# Designing a minibinder for magnesium-dependent phosphatase-1

The target is magnesium-dependent phosphatase-1 from Thermoprotei.

Target sequence: MADVGLRNVKLIIFDLDGTLWDHPDVSSTSPPYQRIERDEIVDSRGERIRLRPCVRRLLEELRARGFRLAVASWNFPGPALRALEALGLLQLFDVVVVEPHPNKSSMLEKIFREVKVKEGEALFVDDNPAIIEGVRRRYPHLKIIRFREERPHLFCEMLDILQRMQ

Starting binder: MKEIYFIEFDPYDKKTGPPKKITEKEYDEILEELKNNPDYTVVKLIHIDDGDNYKGHFAINKKTGESKILRIKQN

All structures and effects on binding come from computational prediction, not from measurement.

## Step 1

The starting binder, our first template, receives Y to E at position 12 and F to L at position 58. Y12 lies against target P77, G78 and L81, and F58 against L81 and L90. The variant's estimated affinity is far lower, and no reliable binding arrangement emerges. Removing aromatic rings from around L81 may uncover a hydrophobic patch.

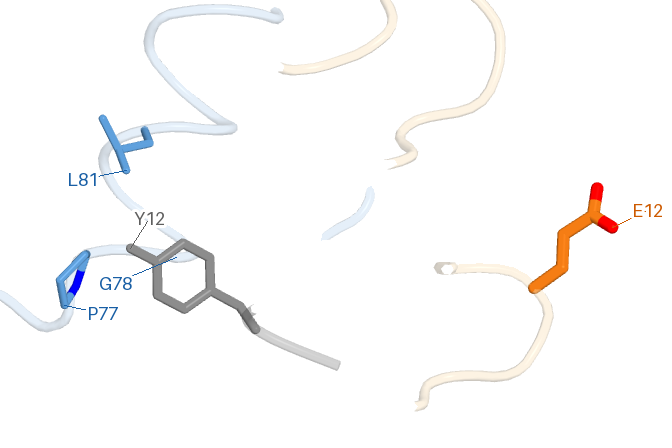
Y to E at position 12, overlaid on the earlier pose near P77, G78 and L81, with the old side chain gray, the new one orange and target residues blue. In every panel, a dashed line is a polar contact in that particular model; some don't hold up in repeat predictions, and the text doesn't count them.

## Step 2

The substitutions are I to Y at position 48, which touches target E99, and K to H at position 62, which grazes E85 and Q91. Predicted binding declines. Y48 forms a backbone hydrogen bond to E99 and leans on target K110, which loses its hydrogen bond to binder N53. The ring may disturb that pairing.

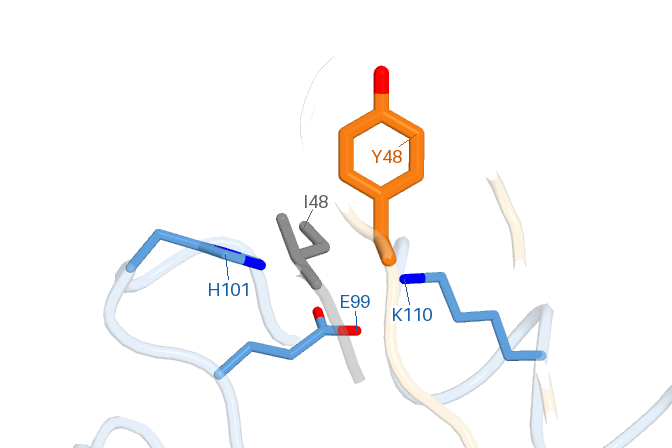
I to Y at position 48, with target E99, H101 and K110.

## Step 3

Next come H to L at position 47, which skims target V98 and E99, and F to M at position 58, which covers L81 and L90. This pair should make binding much weaker. The complex cannot be modelled confidently, but a second setback involving F58 suggests that its ring matters.

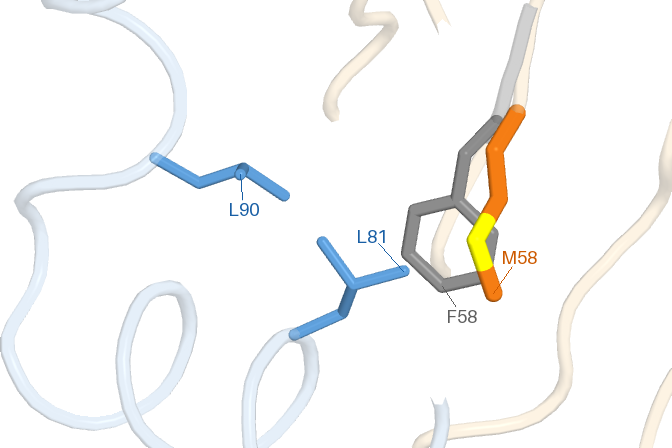
F to M at position 58, with target L81 and L90.

## Step 4

We change K to V at position 55, at the fringe of target E114, and I to K at position 60, which rests on E85. Computed affinity rises sharply, and this variant becomes the template.

V55 stays marginal, while K60 forms a salt bridge with E85 despite the like charge of nearby R82. Binder D10 and P11 gain backbone hydrogen bonds to R82, Y12 shifts from P77 and G78 toward P32, and T41 loses its hydrogen bond to E85. Either substitution could drive the gain.

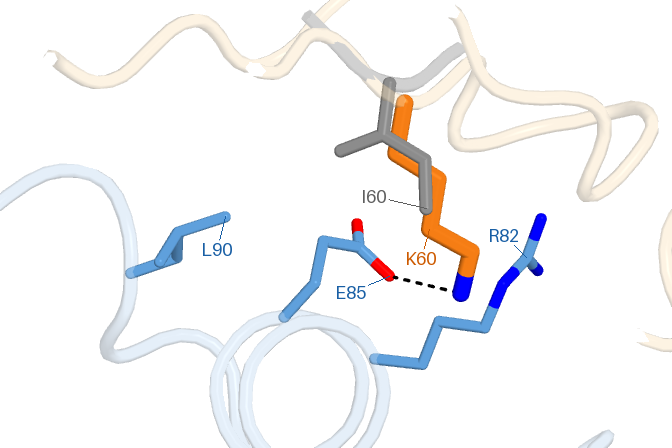
I to K at position 60, with target R82, E85 and L90.

## Step 5

This step makes I to V at position 7, which has no lasting target contact, and F to Y at position 9, which brushes target R82. Estimated affinity is far below the template's, with no dependable docking. Such sparse contacts do not explain the drop.

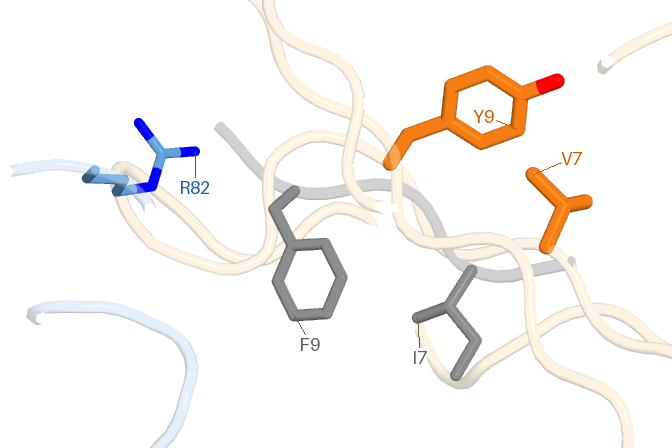
F to Y at position 9 and I to V at position 7, overlaid on the earlier pose near target R82.

## Step 6

We try P to T at position 11, whose backbone hydrogen-bonds to target R82, and T to E at position 41, which sits against L90 and Q91. Predicted binding declines steeply, and the binder's placement is uncertain. Losing proline may loosen the loop, or the new glutamate may repel target E85.

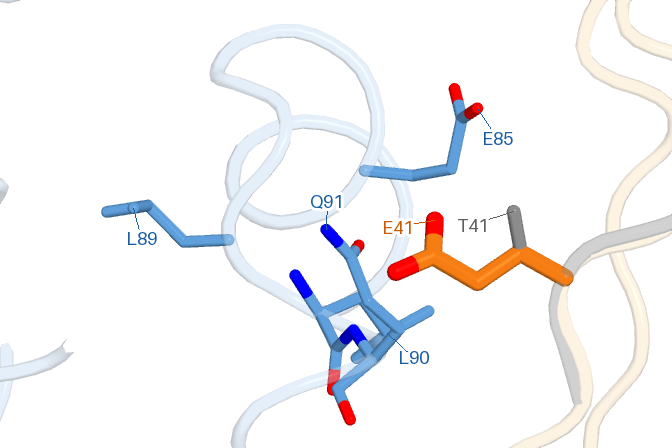
T to E at position 41, overlaid on the earlier pose near target E85, L90 and Q91.

## Step 7

The pair is K to R at position 44 and H to I at position 47. K44 pairs its backbone with target V96, touches V95 and salt-bridges to E114, while H47 now meets P77. Binding should be much weaker, and no trustworthy complex results. Arginine keeps the charge, so its shape or the loss of histidine may be responsible.

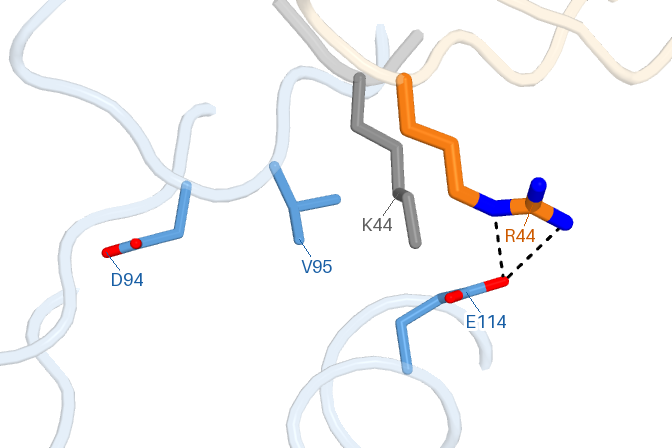
K to R at position 44, with target D94, V95 and E114.

## Step 8

Here F to Y at position 9, beside target R82, joins K to R at position 44, the partner of E114. Computed affinity falls steeply, again without a reliable arrangement. Suspicion of R44 grows, although neither substitution has been tried alone.

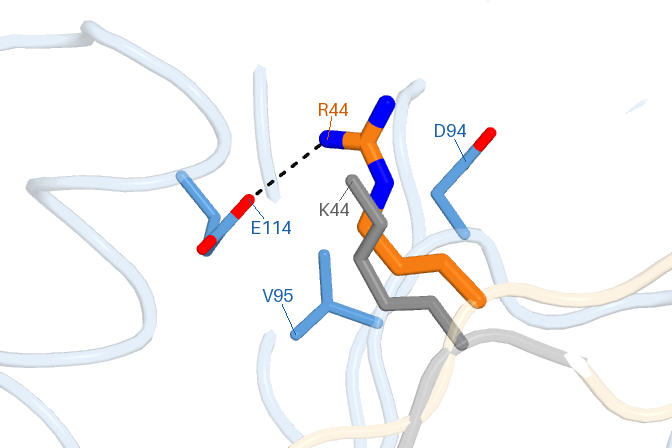
K to R at position 44, with target D94, V95 and E114.

## Step 9

We combine F to Y at position 9, at the edge of target R82, with K to I at position 60, replacing the lysine that bridges to E85. Estimated affinity is higher, making this the new template.

Y9 still only brushes R82. I60 lies against R82 and E85, and binder T41 regains its hydrogen bond to E85. Removing a positive charge near R82 may help. The salt bridge is evidently dispensable, and Y9 is acceptable in this setting.

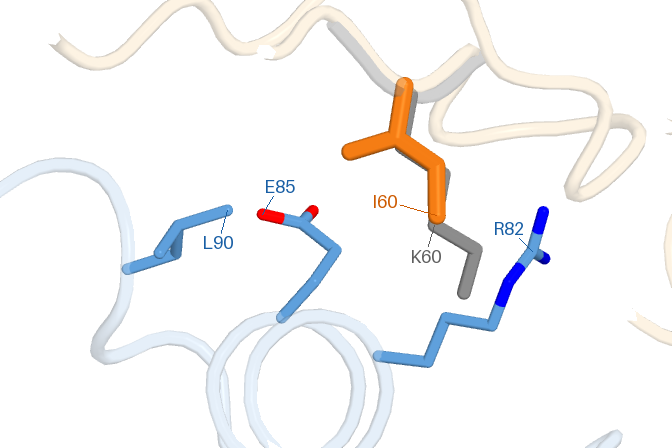
K to I at position 60, with target R82, E85 and L90.

## Step 10

The substitutions are D to E at position 13 and I to V at position 46. D13 touches target G78 and salt-bridges to R82. I46 contacts V95, V97, K110 and E114, and pairs its backbone with V96 and V98.

Predicted binding declines. E13 preserves the aspartate's contacts and V46 the backbone pairing, but valine no longer reaches V95 or E114, a plausible cost.

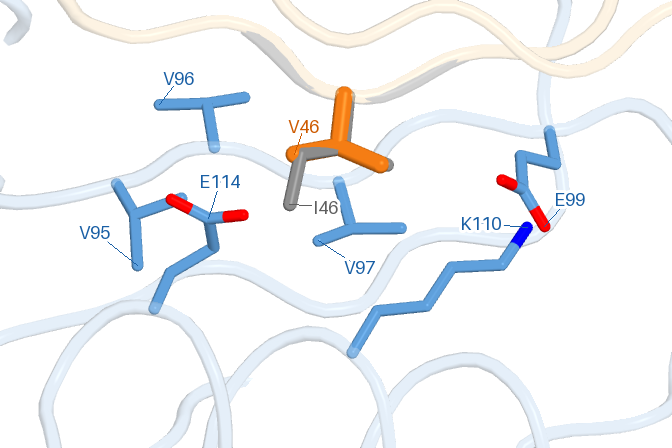
I to V at position 46, with target V95, V97, K110 and E114.

## Step 11

We introduce I to Y at position 46, over target V95 and V97, and G to D at position 65, whose backbone hydrogen-bonds to R82. These should weaken binding greatly.

Both sites keep their contacts and Y46 adds a hydrogen bond to E114, though binder D13 leaves G78. The contacts hardly account for the loss. Tyrosine may be too bulky, or position 65 may need glycine's backbone freedom.

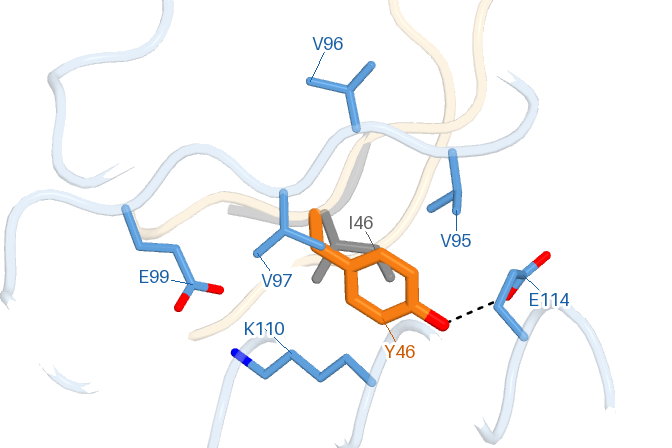
I to Y at position 46, with target V95, V97, K110 and E114.

## Step 12

Next are H to Y at position 47, against target P77, and S to T at position 67, which hydrogen-bonds to R82. Computed affinity holds about steady, so the template stays. Y47 still meets P77, and T67 keeps the bond while nestling against R82, though binder D13 leaves G78. Preserving a ring and a hydroxyl probably preserves their roles.

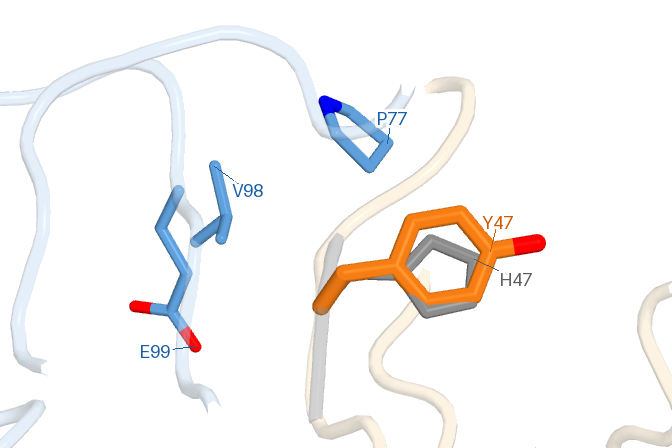
H to Y at position 47, with target P77, V98 and E99.

## Step 13

We make Y to F at position 12, which touches target P32, and I to A at position 48, which touches E99. Estimated affinity is far lower.

F12 turns to P77, G78 and L81, while A48 scarcely reaches E99. Binder I46 loses its backbone bond to V98, and H47 leaves P77, suggesting that this end of the strand loosens.

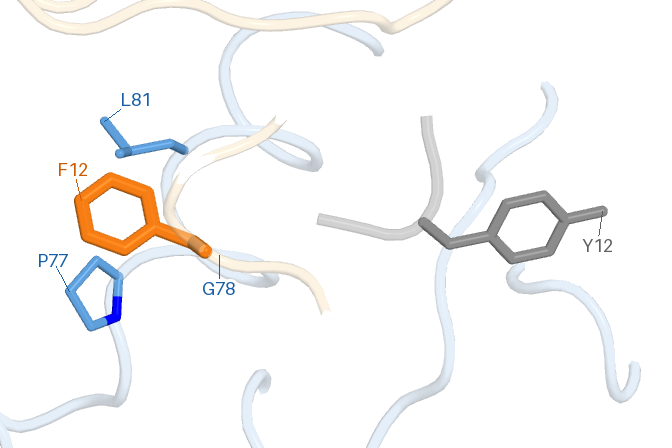
Y to F at position 12 near target P77, G78 and L81, with the old binder overlaid on the new pose.

## Step 14

The pair is L to H at position 45 and F to L at position 58. Both original residues contact target L81, and F58 also reaches L90. Predicted binding declines sharply.

H45 touches L81 and V96, L58 loses L90, and binder D10 and P11 lose their bonds to R82. A polar ring and a smaller side chain probably suit this hydrophobic patch poorly.

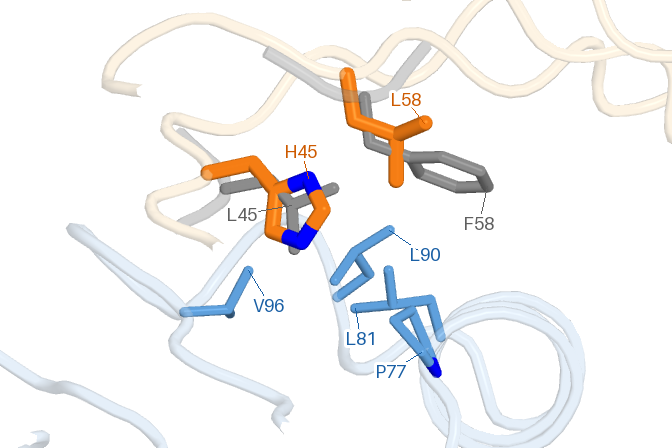
L to H at position 45 and F to L at position 58, with target L81, L90 and V96.

## Step 15

We try Y to W at position 9, which skims target R82, and D to E at position 10, whose backbone bonds to it. Binding should be much weaker. W9 has no persistent contact, E10 only grazes R82, and binder P11 and D13 lose their hold on it. The larger side chains may displace the loop.

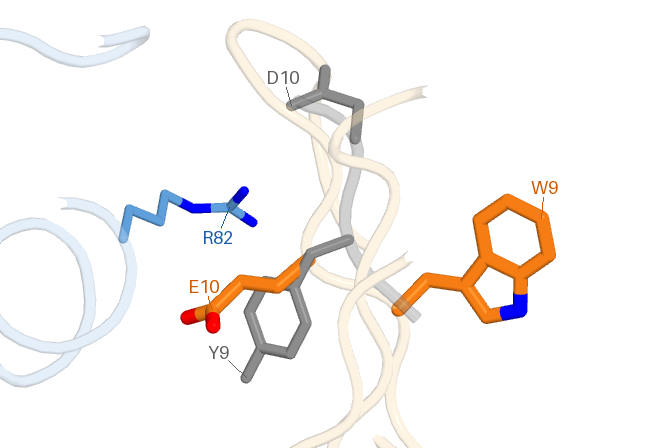
D to E at position 10 and Y to W at position 9 near target R82, with the old binder overlaid on the new pose.

## Step 16

Here we make K to L at position 44, the salt-bridge partner of target E114, and L to F at position 45, against L81. Computed affinity barely moves, and the template stays.

L44 loses the salt bridge but retains its packing and backbone pairing. F45 keeps L81 and takes over P77 from binder H47. Either the charge matters little or the added packing compensates.

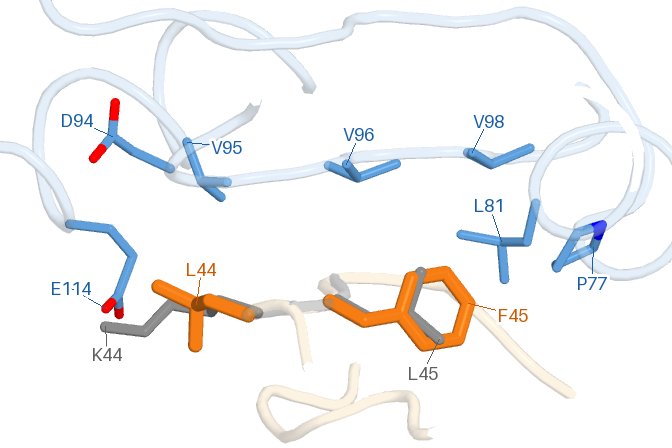
K to L at position 44 and L to F at position 45, with target P77, L81, V95 and E114.

## Step 17

The substitutions are N to H at position 53, which hydrogen-bonds to target K110, and V to Y at position 55, on the margin of E114. Estimated affinity is close to that of the template, which is retained. H53 keeps the bond, Y55 makes no lasting contact, and binder I46 slips off E114. Both positions appear fairly tolerant.

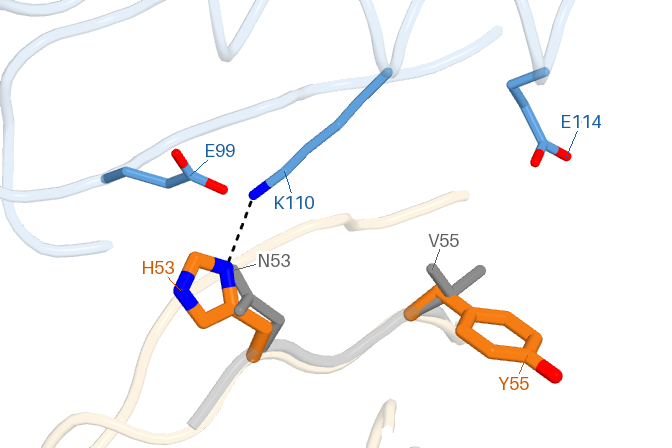
N to H at position 53 and V to Y at position 55, with target K110 and E114.

## What this target wants

The best design comes from step 9 and is predicted to bind far better than the start. It carries K to V at position 55 and F to Y at position 9, with I60 restored. Neither lasting substitution makes much contact, so their benefit may be indirect.

Final binder: MKEIYFIEYDPYDKKTGPPKKITEKEYDEILEELKNNPDYTVVKLIHIDDGDNYVGHFAINKKTGESKILRIKQN

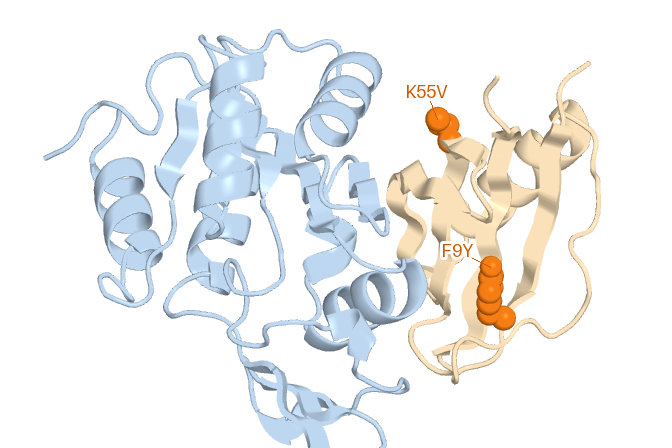
The final complex, with the target pale blue, the binder pale orange and side chains that differ from the start as orange spheres.

Because substitutions come in pairs, preferences at single positions are inferences. The predictions favor a binder strand whose backbone at positions 44 and 46 pairs with target V96 and V98, with isoleucine at 46 and 48. The patch at target L81 and L90 suits hydrophobic side chains: V43, leucine or phenylalanine at 45, and F58.

Around target R82, the predictions favor an intact binder loop from D10 to D13, including Y12, along with G65 and a small hydroxyl side chain at 67. T41 and an uncharged I60 suit target E85, a ring at 47 suits P77, and a hydrogen-bonding side chain at 53 suits K110.

The predictions argue against shrinking F58, resizing I46 or I48, enlarging both residues 9 and 10, and placing glutamate at 12 or 41, arginine at 44, histidine at 45 or aspartate at 65.